# Side-chain swaps in an antibody Fv against a Polyangium STAS/SEC14 protein

The target is a STAS/SEC14 domain-containing protein from Polyangium.

Target sequence: MQHDTPHIVAIGPAHRLTFEPPDLVVLSWNGEVEPEHMRAFYDVLADVSGGRQLLVLLDMTRTIEPGSKTRKMAVEDPRTQLMGALALVNASFRMRVIVTMMDKAVSIFRGQTRRTTCFDDERAAREWLATQRPHLSRIDLASAS

Starting Fv, numbered sequentially along each chain: VH: QVQLVQSGAEVKKPGSSVKVSCKASGYTFSDYSLHWVRQAPGQGLEWIGYIYPLYDLTEYNQKFKDKATITADESTNTAYMELSSLRSEDTAVYYCARLDLISGYWGQGTLVTVSS VL: DIQMTQSPSTLSASVGDRVTITCSASSSVSDLHWYQQKPGKAPKLLIYTADKLQSGVPARFSGSGSGTEFTLTISSLQPDDFATYYCHQDQGIPSTFGQGTKVEVK

Structure prediction before any mutation:
Amino acid sequence: MQHDTPHIVAIGPAHRLTFEPPDLVVLSWNGEVEPEHMRAFYDVLADVSGGRQLLVLLDMTRTIEPGSKTRKMAVEDPRTQLMGALALVNASFRMRVIVTMMDKAVSIFRGQTRRTTCFDDERAAREWLATQRPHLSRIDLASAS
Amino acid sequence: QVQLVQSGAEVKKPGSSVKVSCKASGYTFSDYSLHWVRQAPGQGLEWIGYIYPLYDLTEYNQKFKDKATITADESTNTAYMELSSLRSEDTAVYYCARLDLISGYWGQGTLVTVSS
Amino acid sequence: DIQMTQSPSTLSASVGDRVTITCSASSSVSDLHWYQQKPGKAPKLLIYTADKLQSGVPARFSGSGSGTEFTLTISSLQPDDFATYYCHQDQGIPSTFGQGTKVEVK
């Protein structure tokens, strides 16, 4: 019931998350992403997932490169596995490198390959994410801890 | 400007070991994996392994798992590769590199010659 | 292990020629790159992720392909392009290179 309704979640003072049922999360990272913001994002993913992976769109138009603590936490938290497909919109060159390195680390730690693709256009990102929906799987995070 | 500067050439006897260094500058050392690649004379490129300091993660090509040990010292922004039980077929140029998708930065190479 | 097989091993060409080098992977890869290497020098990245041109690399270089079959093309060979070329996958462990393709003067 609660997961059948689109709703907006504030993360810190600047970041904005929109959940679009049944399985799409749209997140704008506006400015610097601190470890507590990443943790709050993962809290939302766990809340809306129902034990299944989600489609995630990151709008990175205003994103400042996250620091080492945020990147470390983002990779090491097992809830990172809830992102089944990840679309980056307007990611800078350096952000594309950073996310690629994070994805490789996640693959090694979790034995999981996350599908990540970059776009200059939100419409293209949404179309691609829709093609990824059949590949979403269920995730049992209790055994990942 | 990203730079990877390696230690100088080495001449070693069979059965000994060698430790090659790679000092990084121009970027945050812990944030990127650093790879080791070798090239024997007249041969192609062969991946040895990497270290990713941020995650304390080290991975090896199975071929080199008992030959190479990769470490890093974050206080000096320096990676190391130690080769043990050297044999003549270990004679090669050894490179350190950031092989991330879109950076492609390489050290100048370190020639290790193993001869009696 | 993902095996990377390049063809041809050696290619003789003249300035102005269109040069095509192929790389075949033993299983599907999405993370394929092309390097140029000249004698006594470290490899230089030309193309990343199959078809994206690295900054500072001339537009005569291009890459194409997906899955298991990839191509590097030099549209009009220049004197600076006589070198050895390697494809590289960095998707799995171990990361692997092709055997190399030497492009030499005809």

All structures and outcomes here are model predictions, and none has been checked by experiment.

## The light chain and the CDR-H2 region

Problem: Trial 1 makes the light-chain swaps D90->N and I93->T in CDR-L3. How does it compare with the incumbent, the best design so far, which is still the starting Fv?

Solution: Predicted affinity is about the same, so the incumbent stays. Light-chain D90 forms a salt bridge and a backbone hydrogen bond with target K104, whereas N90 finds no lasting partner. Light-chain I93 grazes target I108, and T93 grazes K104 instead.

The whole pose also shifts. Heavy-chain Y32 and Y50 gain contact with target R94 and M101 respectively, and light-chain D31 pairs with target R96. Heavy-chain L54 loses its backbone hydrogen bond with target K72, and heavy-chain Y55 leaves target F109. These gains and losses may roughly cancel.

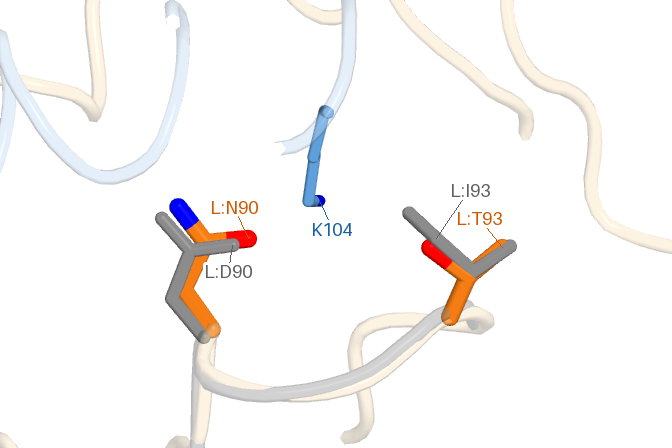
Light-chain D90->N and I93->T near target K104, with the old binder laid onto the new pose, old side chains in gray, new ones in orange and target residues in blue. In every panel, a dashed line is a polar contact in that particular model; the discussion ignores those that don't recur across predictions.

Problem: Trial 2 combines heavy-chain S30->A in CDR-H1 with L57->K in CDR-H2. What happens?

Solution: The variant is predicted to bind worse. In the incumbent, heavy-chain S30 only brushes target S68, while L57 rests against target I108. The variant cannot be placed reliably, so its contacts are unknown. A charged lysine beside a nonpolar isoleucine is a plausible cause, but this trial cannot separate the swaps.

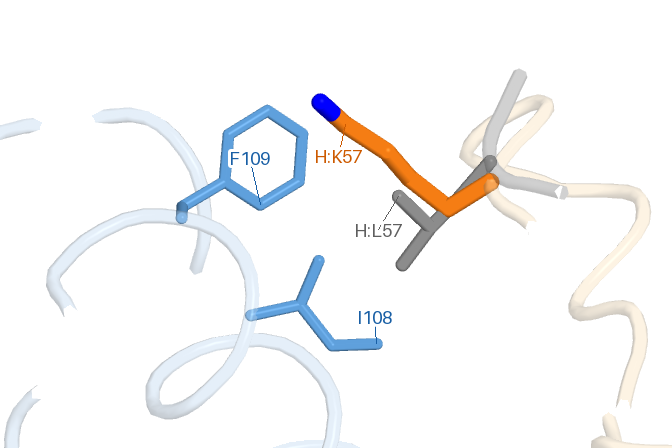
Heavy-chain L57->K beside target I108 and F109.

Problem: Trial 3 pairs heavy-chain L57->F with L101->V in CDR-H3. How does it fare?

Solution: Computed binding goes down. The original leucines meet target I108 and T100 respectively, and the variant has no dependable pose. Both swaps keep the side chain nonpolar, which suggests that shape matters too. Phenylalanine may be too bulky, valine too short, or both.

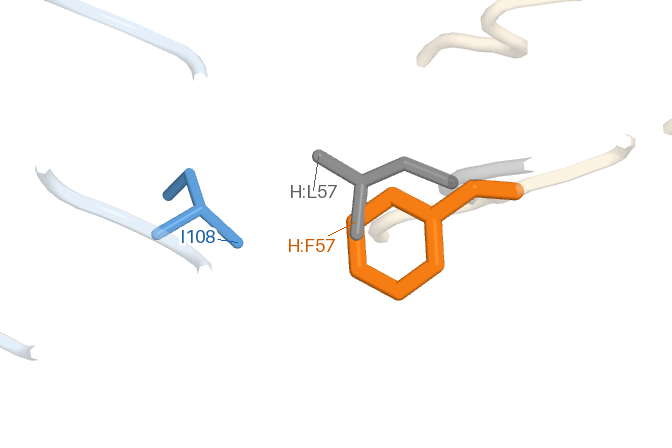
Heavy-chain L57->F near target I108, with the variant laid onto the incumbent's pose.

Problem: What does trial 4, heavy-chain Y55->D in CDR-H2, do to the interface?

Solution: The modelled interface deteriorates. Heavy-chain Y55 lies against target K72, V75, A105 and F109, and hydrogen-bonds to the backbone of R71. Aspartate might seem a good match for the basic residues, but it is short and would bring a charge to a largely nonpolar pocket. Losing the ring probably explains why the variant has no reliable placement.

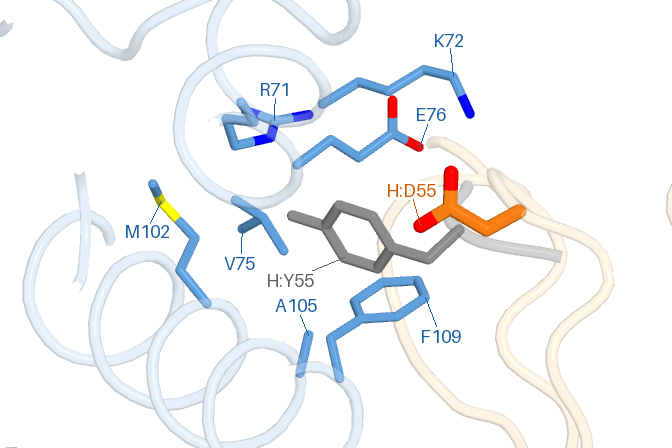
Heavy-chain Y55->D among target R71, K72, V75, A105 and F109, with the variant laid onto the incumbent's pose.

Problem: Trial 5 makes light-chain D31->E in CDR-L1 together with D90->N. What is the result?

Solution: Predicted affinity is higher, and this design becomes the incumbent. Light-chain E31 keeps the salt bridge that D31 makes with target K104. Light-chain N90 gives up its salt bridge to that lysine but retains the backbone hydrogen bond. A longer acid with a neutral neighbour may suit K104 better than two aspartates that repel each other. D90->N brought no net gain alongside I93->T, so context seems to matter, and neither swap can take sole credit here.

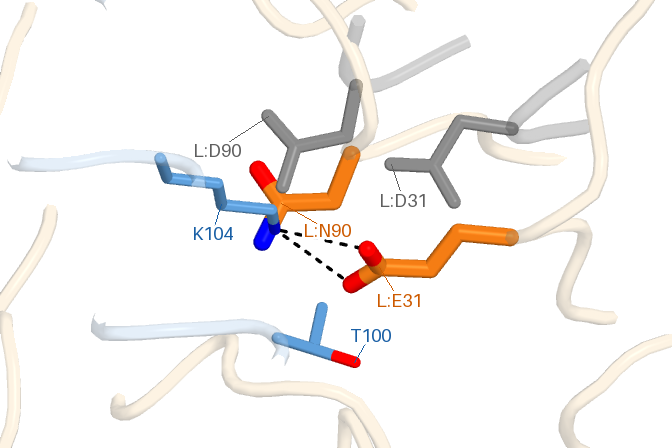
Light-chain D31->E and D90->N near target T100 and K104.

## The patch around target I108

Problem: In trial 6, the new incumbent receives heavy-chain L57->I. How does it compare?

Solution: Computed binding is essentially unchanged, and leucine stays. In this incumbent, heavy-chain L57 touches target A105, I108 and F109, and isoleucine reaches the same residues. The patch appears to accept either branching pattern in an aliphatic side chain of this size.

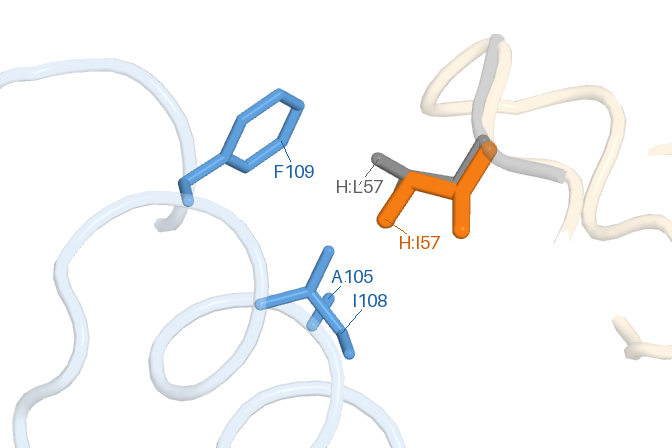
Heavy-chain L57->I against target A105, I108 and F109.

Problem: Trial 7 makes heavy-chain L57->K alone. What follows?

Solution: Predicted affinity is far lower. Leucine's fit against target A105, I108 and F109 gives way to a complex that cannot be modelled with confidence. These nonpolar side chains offer nothing to balance lysine's charge. The swap is harmful by itself here, which makes it the likelier cause in trial 2.

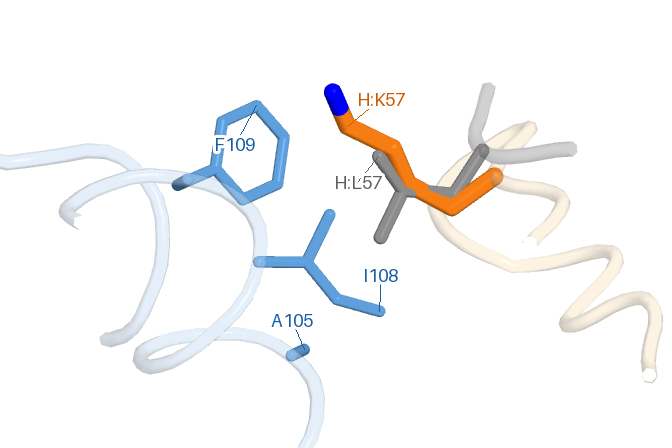
Heavy-chain L57->K beside target A105, I108 and F109.

Problem: Trial 8 combines heavy-chain L57->D and E59->I, both in CDR-H2. What is the effect?

Solution: The modelled interface deteriorates sharply. Heavy-chain L57 covers the same nonpolar patch as before and E59 leans on target I108, but the variant's placement is uncertain. Aspartate probably suits the patch poorly, as lysine does, although the share due to E59->I is unknown.

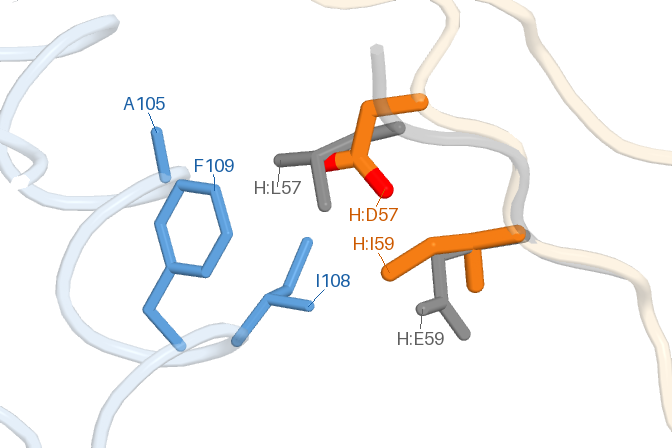
Heavy-chain L57->D and E59->I near target A105, I108 and F109, with the variant laid onto the incumbent's pose.

## Around target K104 and K72

Problem: Trial 9 makes light-chain E31->N and, in CDR-L3, Q91->Y. How does the design respond?

Solution: It is predicted to bind far worse, with no trustworthy pose. In the incumbent, light-chain E31 forms a salt bridge with target K104, which light-chain Q91 only skims. Neutral asparagine cannot replace that charge pairing, and a large tyrosine may crowd the site. Either swap could be responsible.

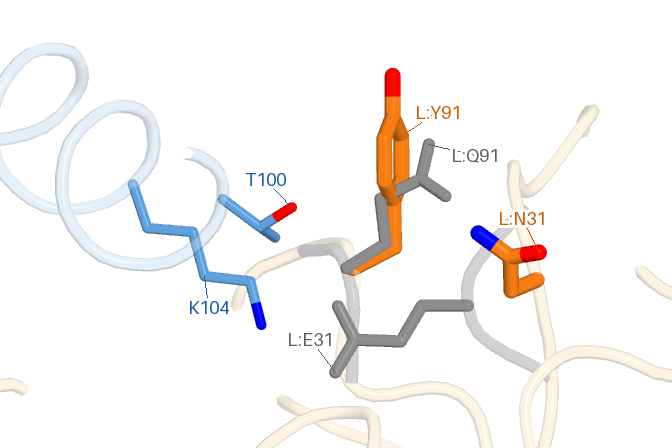
Light-chain E31->N and Q91->Y near target T100 and K104, with the variant laid onto the incumbent's pose.

Problem: Trial 10 joins heavy-chain L54->S in CDR-H2 with light-chain N90->D. What happens?

Solution: Computed binding goes down steeply. Heavy-chain L54 sits against target S68 and K72 and has a backbone hydrogen bond with K72, while light-chain N90 has one with target K104. The variant yields no reliable arrangement. Serine would cover much less surface than leucine, and aspartate returns a second acid to the area around K104, so both may contribute.

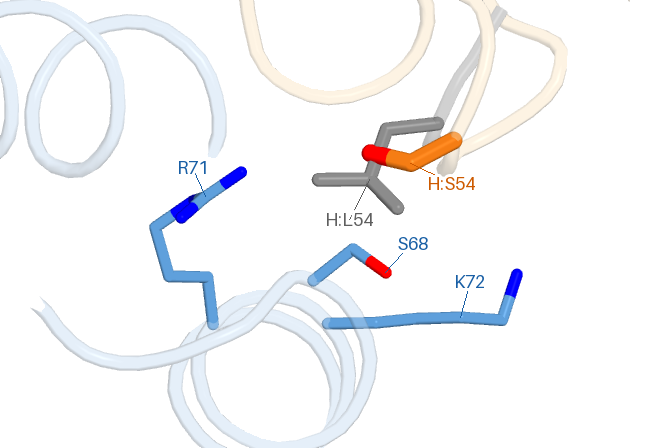
Heavy-chain L54->S near target S68, R71 and K72.

Problem: How does light-chain N90->D fare on its own in trial 11?

Solution: Predicted affinity is lower. Light-chain D90 gains a salt bridge to target K104 but lacks the backbone hydrogen bond of N90. With light-chain E31 present, asparagine is therefore favored, perhaps because another acid competes for a lysine that already has a partner. The drop is smaller than in trial 10, suggesting that L54->S adds a cost there.

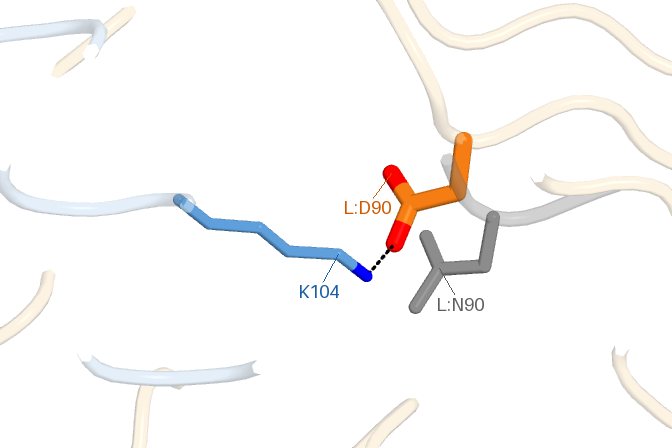
Light-chain N90->D beside target K104.

## Around target M101 and V97

Problem: Trial 12 introduces heavy-chain S33->F in CDR-H1. What is the outcome?

Solution: The modelled interface improves, and F33 is carried into the new incumbent. Serine has no persistent contact with the target, whereas phenylalanine reaches target M101 and K104. Its ring probably fills unused space against the methionine and the lysine's hydrocarbon stem.

Other heavy-chain residues adjust. Y50 meets target I108, Y52 meets A105, and Y55 gains a hydrogen bond to the R71 backbone, as in the starting Fv. L54 loses its contact and backbone hydrogen bond with target K72, and L101 loses contact with V97.

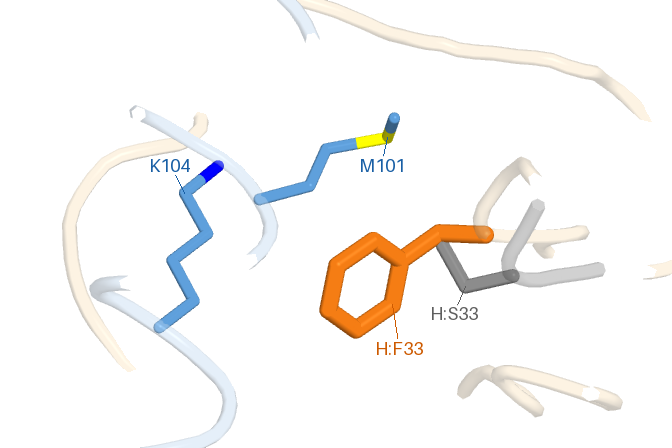
Heavy-chain S33->F against target M101 and K104.

Problem: What comes of trial 13, heavy-chain I102->G in CDR-H3?

Solution: The variant is predicted to bind far worse. Heavy-chain I102 nestles against target V97, and with glycine the complex has no dependable pose. Glycine removes the nonpolar side chain and allows the backbone more freedom, either of which could unsettle this loop.

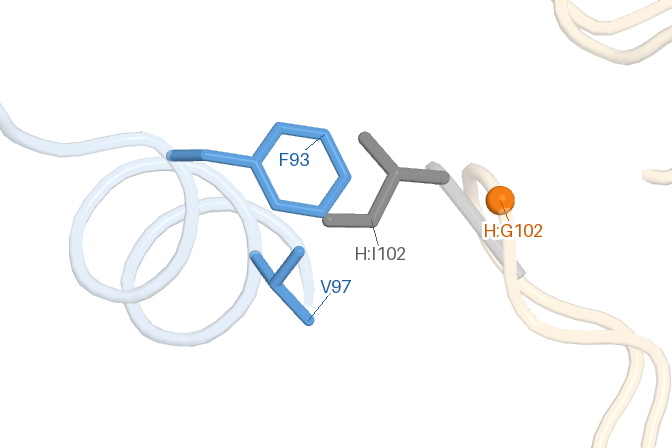
Heavy-chain I102->G near target F93 and V97.

Problem: Trial 14 makes heavy-chain Y52->A in CDR-H2. How does it compare with the incumbent?

Solution: Predicted affinity is far higher, and the swap is kept. Heavy-chain Y52 contacts target M101 and A105, while alanine has no lasting contact, so the local change does not explain the gain.

Elsewhere, heavy-chain L54 now touches target R71 and recovers its backbone hydrogen bond with K72, and heavy-chain D56 forms a salt bridge with K72. Heavy-chain D31 and Y55 lose their hydrogen bonds to target S68 and the R71 backbone, respectively. One reading is that, with F33 also against M101, removing the tyrosine relieves crowding and lets CDR-H2 settle. The swap is untested without F33.

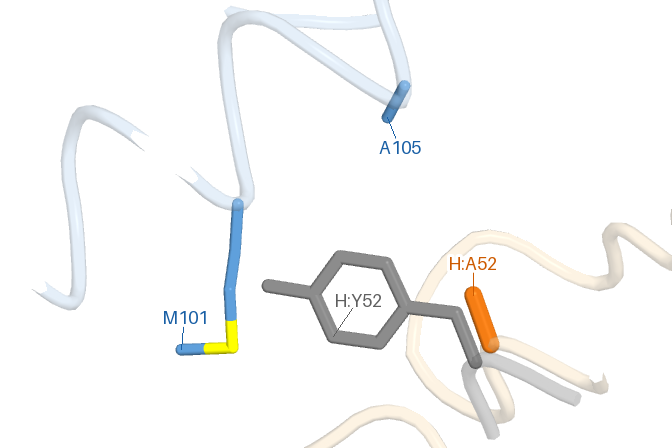
Heavy-chain Y52->A near target M101 and A105.

## What the target wants from a binder

The best design overall carries heavy-chain S33->F and Y52->A with light-chain D31->E and D90->N. It is predicted to bind far better than the starting Fv, and its interface is modelled with confidence.

Final sequence: VH: QVQLVQSGAEVKKPGSSVKVSCKASGYTFSDYFLHWVRQAPGQGLEWIGYIAPLYDLTEYNQKFKDKATITADESTNTAYMELSSLRSEDTAVYYCARLDLISGYWGQGTLVTVSS VL: DIQMTQSPSTLSASVGDRVTITCSASSSVSELHWYQQKPGKAPKLLIYTADKLQSGVPARFSGSGSGTEFTLTISSLQPDDFATYYCHQNQGIPSTFGQGTKVEVK

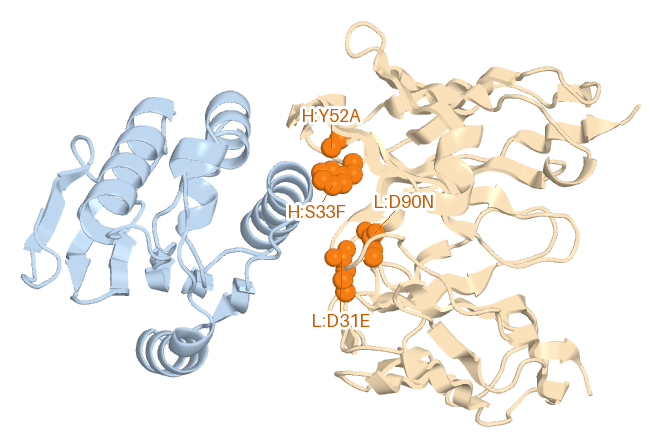
The whole final complex, with the target in pale blue, the binder in pale orange and side chains that differ from the start as orange spheres.

The predictions favor close nonpolar cover for the target's helices. On the heavy chain, that means an aromatic ring at 33 against target M101 and K104, tyrosine at 55 against K72, V75 and A105, and isoleucine at 102 against V97. Position 57 suits leucine or isoleucine against target A105, I108 and F109. Alongside F33, a small residue is preferred at 52. Heavy-chain L54 and L101 also seem worth keeping, though neither is changed alone.

Acids pair with the surrounding basic residues: heavy-chain D31 with target R71 and R94, heavy-chain D56 with K72, and light-chain E31 with K104. With E31 in place, the predictions favor neutral asparagine at light-chain 90.

They argue against charge at heavy-chain 57, aspartate at heavy-chain 55, glycine at heavy-chain 102 and an acid at light-chain 90 alongside E31. An extra salt bridge or a larger contacting side chain helps the modelled interface only if it fits with its neighbours.